# A helical minibinder against Cmr5

The target is the bacterial CRISPR-associated protein Cmr5.

Target sequence: MKKRIENYIEKAIKLIEEDLSNKKIESLSSAFNGYISSFGAALIQSDLKIAVALFENKKSSKKADSTYLMNLILRLIDENAEEDMLLKYIINSDENEKALKNKIKDAAIAVKLAIRTFDLKDE

The starting design is a 64-residue minibinder: NSPEEELRYITLLIRAAERLIRRIMRNGRRRGGFTDEQRALLQFLRSALPELREEREAVRAAQQ

Folding the sequences together gives this model.
């Protein structure tokens, strides 16, 4: 397994534990598996900014799970990011877009694997 | 952001979602099926499209 993904898994587990403890999220929805898999497919099949924008639609407030996943990915790729939204981070970034997309892909894989270590709640 | 910029952004997302659905459906017909990730993405996009269309109409109505 790629070393970056291993590091992201460890960090994602810690961040999810903290987010649950601090009530940033109340539970991990079983829908998270579908959302993170969907995002992985969107990254392959579309432009990075468009894929992220589709998953950061704040008007899905009753199902805000995909926006949470994008924030989790942001914190994995840059723990010092000032932005709250992954799309805004991408727009502001000076990093080569292909390199950034690869980090985001690795973070999405890590989130998918990290979620497996938690109890998932049915929607 | 202006209402006109917001409408352009929402329209871009709607068109992107529609293009992605068409691409996935075309690939599924060629291959005789969908991967689990493609099924999940179709479900996500089909759920997101009505919400995006409602948002666009709400912005249009607010411009009056």
């Amino acid at each position: 397994m790629k070393k970056r993904i291993e590091n992201y898994i460890e960090k994602a587990i810690k961040l999810i534990e903290e987010d649950l403890s601090n009530k940033k999220i109340e539970s991990l929805s079983s829908a998270f598996n579908g959302y993170i898999s969907s995002f992985g497919a969107a990254l392959i099949q579309s432009d990075l900014k468009i894929a992220v924008a589709l998953f950061e639609n704040k008007k899905s407030s009753k199902k805000a799970d995909s926006t949470y996943l994008m924030n989790l990915i942001l914190r994995l790729i840059d723990e010092n990011a000032e932005e709250d939204m992954l799309l805004k981070y991408i727009i502001n970034s000076d990093e080569n877009e292909k390199a950034l997309k690869n980090k985001i892909k690795d973070a999405a894989i890590a989130v998918k694997l990290a979620i497996r270590t938690f109890d998932l709640k049915d929607e | 952001n202006s209402p006109e910029e917001e409408l352009r952004y929402i329209t871009l997302l709607i068109r992107a979602a529609e293009r992605l659905i068409r691409r996935i459906m075309r690939n599924g017909r060629r291959r005789g099926g969908f991967t689990d990730e493609q099924r999940a993405l179709l479900q996500f996009l089909r759920s997101a499209l009505p919400e995006l269309r409602e948002e666009r109409e709400a912005v249009r109505a607010a411009q009056q």

All structures here are computer models, and the effects on binding are predicted from them, not measured.

The binder meets the target with two helices. On helix 1, Leu13 rests against target Ala53 and Leu54, Leu20 lies along target Gln45 and Ser46, and Arg23 hydrogen-bonds to the backbone of target Gln45.

On helix 2, Leu41 sits among target Ser38, Ala41, Ala42 and Phe55, and Phe44 lies against target Tyr35, Leu54 and Phe55. The backbones of binder Ala40 and Leu41 hydrogen-bond to target Ser38. To either side, binder Glu37 forms a salt bridge with target Lys112, and binder Glu51 hydrogen-bonds to target Ser60.

Each mutant is made from, and compared with, the incumbent, meaning the best design so far. Changes always refer to binder residues.

## The middle of helix 2 and its neighbours on helix 1

With Gln38→Arg/Leu41→Asn in place, predicted binding is far weaker than for the starting design. The mutant has no reliable pose. Gln38 only grazes target Gln45, whereas Leu41 fills a largely nonpolar site, so the shorter, polar asparagine is the likelier cause, though the pair cannot establish that.

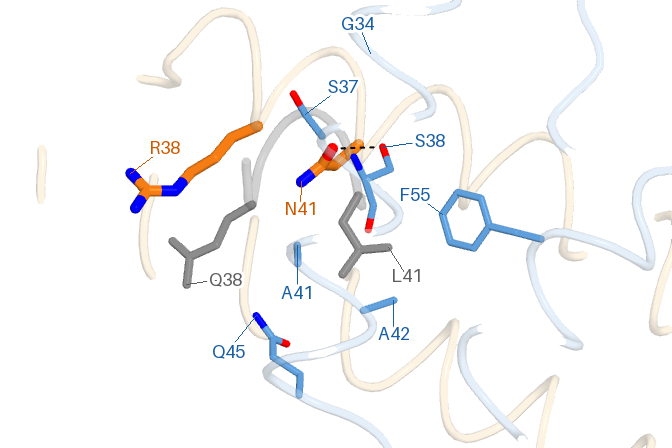
Gln38→Arg/Leu41→Asn near target Ser38, Ala41, Ala42, Gln45 and Phe55, with old side chains gray, new ones orange and target residues blue. Dashes in these pictures mark polar contacts in a single prediction; the discussion ignores those that don't recur across predictions.

The Phe44→Asn form of the binder is predicted to grip the target far less tightly. Again the model finds no convincing placement. A small amide probably cannot replace the broad nonpolar surface that the ring offers to target Tyr35, Leu54 and Phe55.

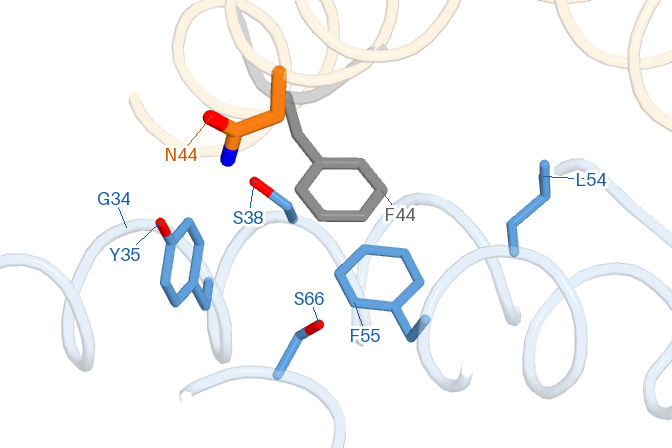
Phe44→Asn laid onto the earlier design's pose, with target Tyr35, Leu54 and Phe55.

The computed outcome of Arg19→Gln/Ile24→Tyr is a large loss of binding. On helix 1, Arg19 has no lasting target contact and Ile24 just brushes target Gln45. The bulky tyrosine may crowd that spot, but without a dependable pose the contacts cannot explain the loss.

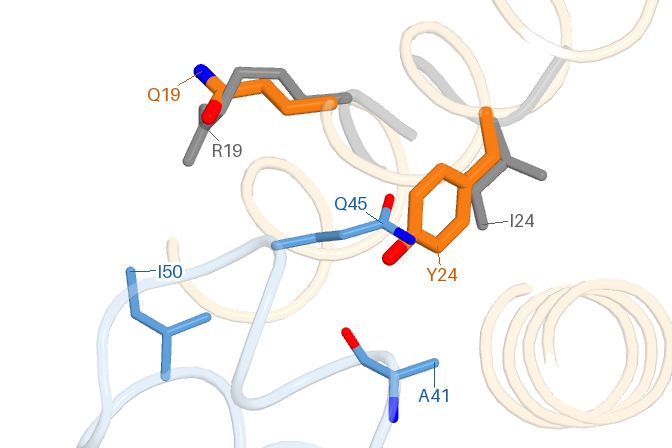
Arg19→Gln/Ile24→Tyr laid onto the earlier design's pose, with target Ala41, Gln45 and Ile50.

With Arg19→His in place, predicted binding is about the same as for the incumbent, which is retained. Neither side chain holds a contact with the target, although binder Phe44 now also touches target Ser38. This apparent tolerance at position 19 casts more suspicion on Tyr24 in the previous mutant.

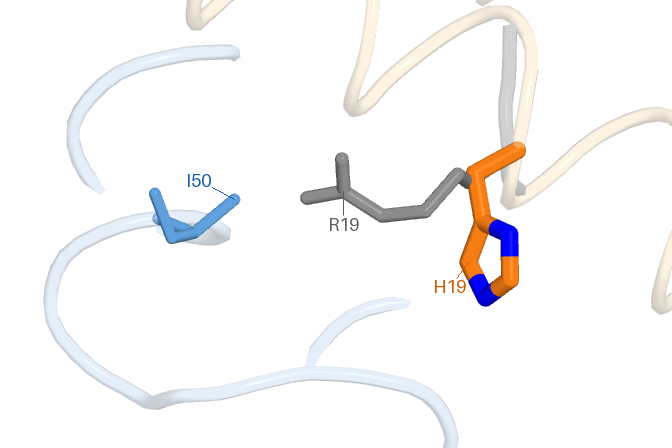
Arg19→His, with target Ile50.

The Leu41→Gln form is expected to hold the target far less tightly. No trustworthy pose emerges, and this time the change at position 41 stands alone. Glutamine is close to leucine in size, which suggests that the site beside target Ala41, Ala42 and Phe55 needs nonpolar character.

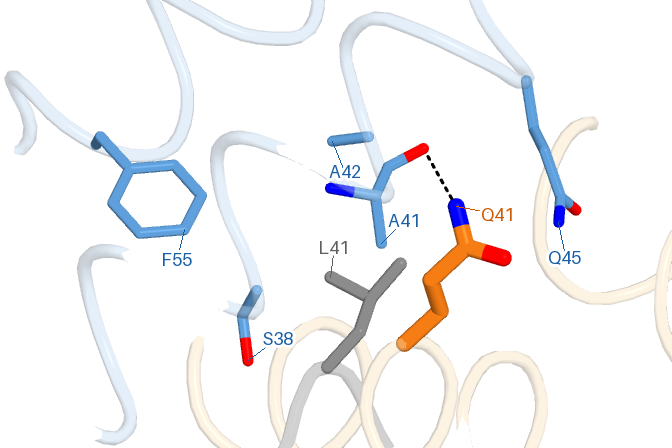
Leu41→Gln, with target Ser38, Ala41, Ala42, Gln45 and Phe55.

## The edges of the interface

The predicted outcome of Arg23→His/Glu55→Asp is a loss of binding. Both side chains become shorter, and the pose becomes uncertain. Histidine may not reach the backbone of target Gln45 as arginine does, and aspartate may lose the faint contact between Glu55 and target Lys59. Their effects cannot be separated.

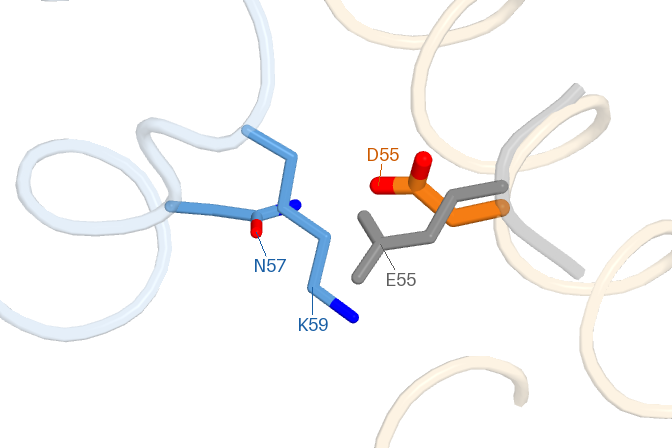
Glu55→Asp, with target Asn57 and Lys59.

With Glu55→Gln in place, modelled binding is stronger than for the incumbent. Where glutamate only skims target Lys59, glutamine lies against it and hydrogen-bonds to target Asn57. An amide can donate hydrogen bonds as well as accept them, which may suit this loop better than a negative charge, despite the nearby lysine. Gln55 is carried forward.

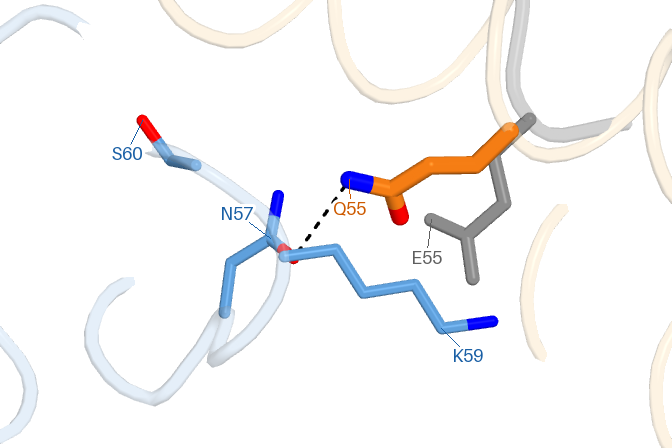
Glu55→Gln, with target Asn57, Lys59 and Ser60.

The Tyr9→Leu/Leu45→Ile form is predicted to bind much less tightly. Tyr9 on helix 1 lightly touches target Ala53 and Leu87, and Leu45 on helix 2 grazes target Leu54. Neither replacement keeps a stable contact, and binder Phe44 loses touch with target Leu54. These marginal residues may help position the core, but either change could be responsible.

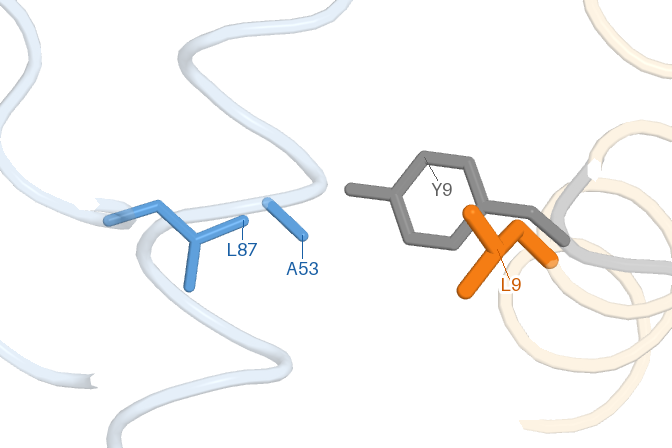
Tyr9→Leu, with target Ala53 and Leu87.

The expected outcome of Arg23→Tyr is a large drop in binding. The ring leans against target Gln45, but the hydrogen bond to that residue's backbone is gone. Position 23 seems to need a long, flexible donor, which would also fit the earlier result with histidine.

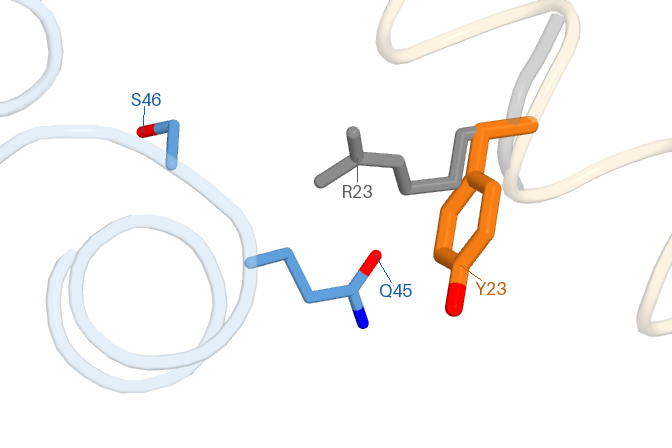
Arg23→Tyr, with target Gln45 and Ser46.

## Around target Ile50 and Leu54

With Leu12→Phe in place, predicted binding is stronger than for the incumbent. Both side chains at this helix 1 position make only glancing contact with target Ile50, so the contacts do not account for the gain. Phe12 joins Gln55 in the incumbent.

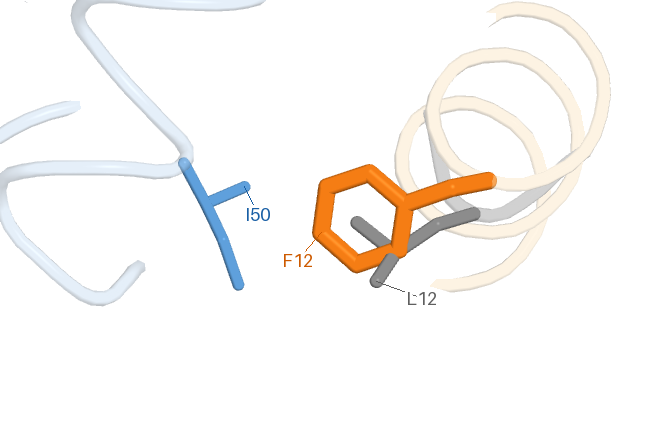
Leu12→Phe, with target Ile50.

The Ala48→Leu form is computed to grip the target more tightly. Alanine, a turn along helix 2 from Phe44, has no persistent target contact, while leucine reaches target Leu54 and Asn57. Extending the nonpolar face probably outweighs the contacts lost between binder Leu20 and target Ser46, and between binder Glu51 and target Lys62. Leu48 is kept.

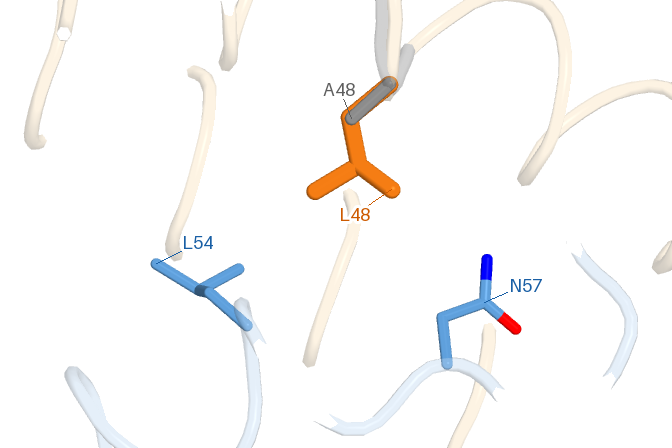
Ala48→Leu, with target Leu54 and Asn57.

The modelled outcome of Leu20→Ile/Leu48→Arg is a loss of binding. Ile20 keeps the contact with target Gln45 and adds target Ser46. Arg48 still touches target Asn57, but trades nonpolar contact with target Leu54 for hydrogen bonds to the backbones of target Leu54 and Glu56.

Elsewhere, binder Glu51 switches its hydrogen bond from target Ser60 to Asn57, and binder Asn27 loses its bond to target Gln45. The new bonds may not repay the cost of taking a charge out of water, though Ile20 could also contribute.

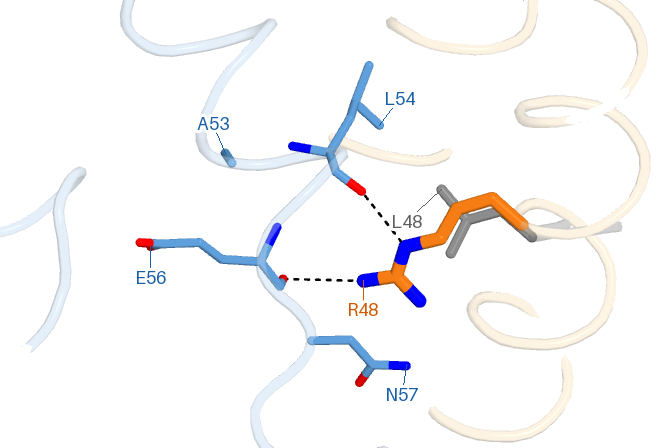
Leu48→Arg, with target Ala53, Leu54, Glu56 and Asn57.

## Along helix 2

With Ala40→Gly/Leu41→Tyr in place, predicted binding is far weaker than for the incumbent. Gly40 keeps its backbone hydrogen bond to target Ser38, but Tyr41 loses contact with that serine, reaching instead to target Gln45 and hydrogen-bonding to target Ser46. Binder Glu37 loses its salt bridge, and binder Leu20 and Asn27 let go of target Gln45. The ring may be too large for the site, and glycine may also loosen the helix.

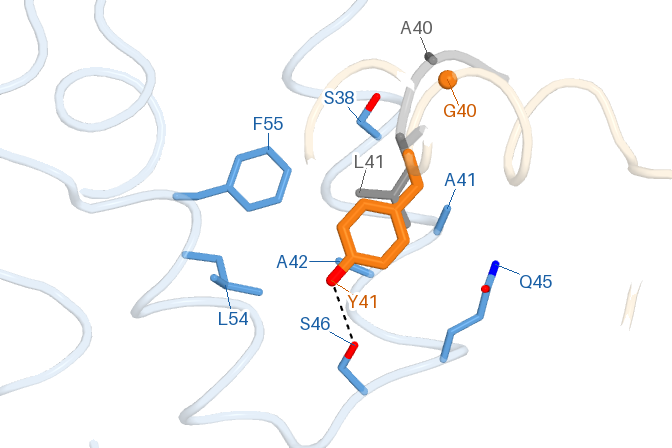
Ala40→Gly/Leu41→Tyr, with target Ser38, Ala41, Ala42, Gln45, Ser46 and Phe55.

The Gln55→Glu form is expected to grip the target less tightly. Restoring the original glutamate removes the hydrogen bond to target Asn57, and binder Glu51 loses its bond to target Ser60. This supports a preference for the neutral amide, which stays in the incumbent.

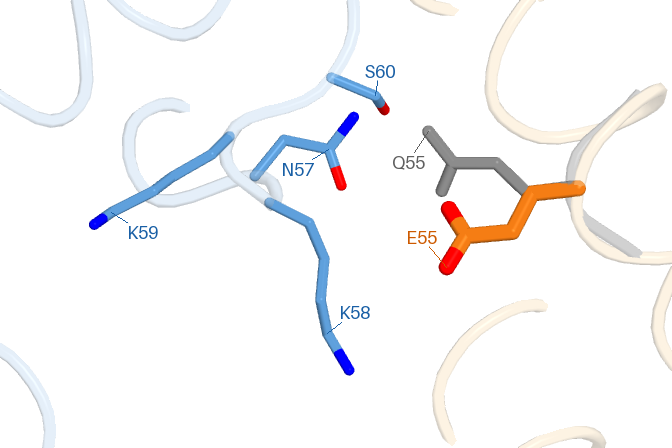
Gln55→Glu, with target Asn57, Lys58, Lys59 and Ser60.

The predicted outcome of Ser47→Asn is no real change in binding. Serine only grazes target Lys62 and asparagine makes no consistent contact, so little appears to be at stake. Ser47 stays.

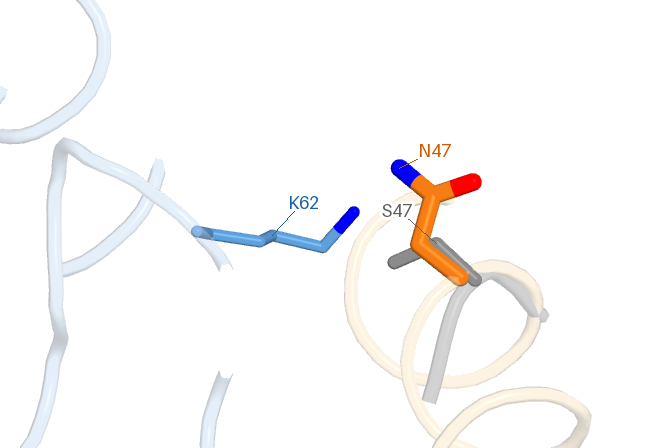
Ser47→Asn, with target Lys62.

## Around target Gln45

With Arg23→Lys/Ile24→Thr in place, computed binding is stronger than for the incumbent. Lys23 preserves the hydrogen bond to the backbone of target Gln45 and also lies against that residue. Thr24 hydrogen-bonds to the same glutamine, where isoleucine has no stable contact in the incumbent.

Binder Leu13, Leu20 and Glu37 also gain contacts with target Leu54, Ala42 and Ser37, respectively. A flexible donor beside a small hydroxyl plausibly lets helix 1 settle more closely. Neither change can take the credit alone, and both are carried forward.

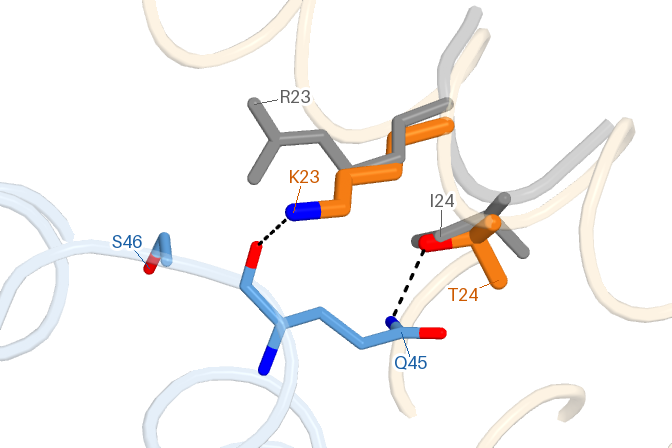
Arg23→Lys/Ile24→Thr, with target Gln45 and Ser46.

The Leu41→Gln form of this new incumbent is predicted to bind far less tightly. Glutamine still touches target Ser38 and Ala41, but loses target Ala42 and Phe55 and the backbone bond to target Ser38. It hydrogen-bonds to target Gln45, while binder Gln38 loses its own bond there. As in the starting design, a polar side chain seems a poor substitute for leucine.

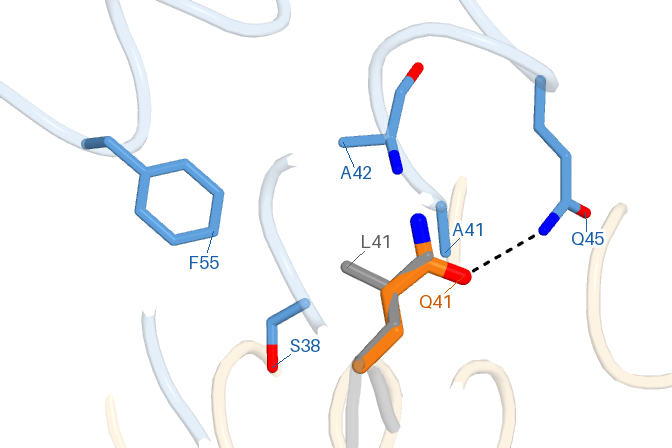
Leu41→Gln, with target Ser38, Ala41, Ala42, Gln45 and Phe55.

## The resulting design

The best design carries Leu12→Phe/Arg23→Lys/Ile24→Thr/Ala48→Leu/Glu55→Gln. It is predicted to bind far better than the starting design, with a confidently modelled interface.

Final sequence: NSPEEELRYITFLIRAAERLIRKTMRNGRRRGGFTDEQRALLQFLRSLLPELREQREAVRAAQQ

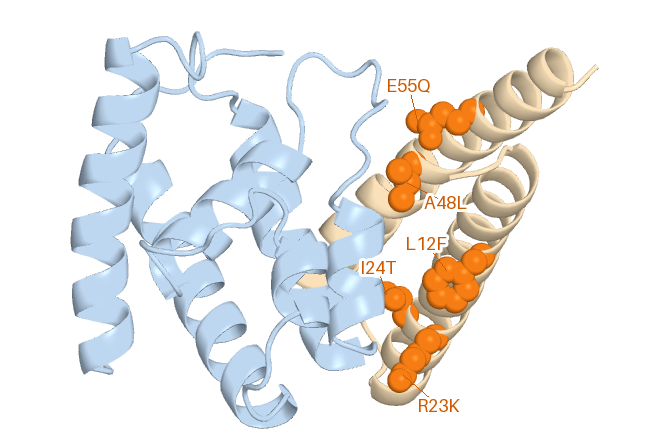
The final complex, with the target pale blue, the binder pale orange and side chains that differ from the start as orange spheres.

## What Cmr5 wants from a binder

The predictions favor a nonpolar core on helix 2: leucine at binder position 41 against target Ala41, Ala42 and Phe55, phenylalanine at 44 against target Tyr35 and Phe55, and leucine at 48 against target Leu54. On helix 1, Leu13 and Leu20 extend this face, and phenylalanine is preferred to leucine at 12 for reasons the contacts leave open.

Around that core, they favor well-placed hydrogen bonds. Binder Lys23 and Thr24 together engage target Gln45, alongside binder Asn27 and Gln38, while a neutral glutamine at 55 meets target Asn57. The final model also has salt bridges from binder Glu6 to target Lys59 and from binder Glu37 to target Lys112, neither tested directly. Binder positions 19 and 47 tolerate the single changes tried.

The predictions disfavor polar amides at 41 or 44, tyrosine at 23 and glutamate at 55. Tyrosine at 24 or 41, histidine at 23, arginine at 48 and the paired changes at 9 and 45 are also suspect, though none is tested in isolation. Mutants that give up nonpolar contact in the core fare worse in these models even when they gain hydrogen bonds.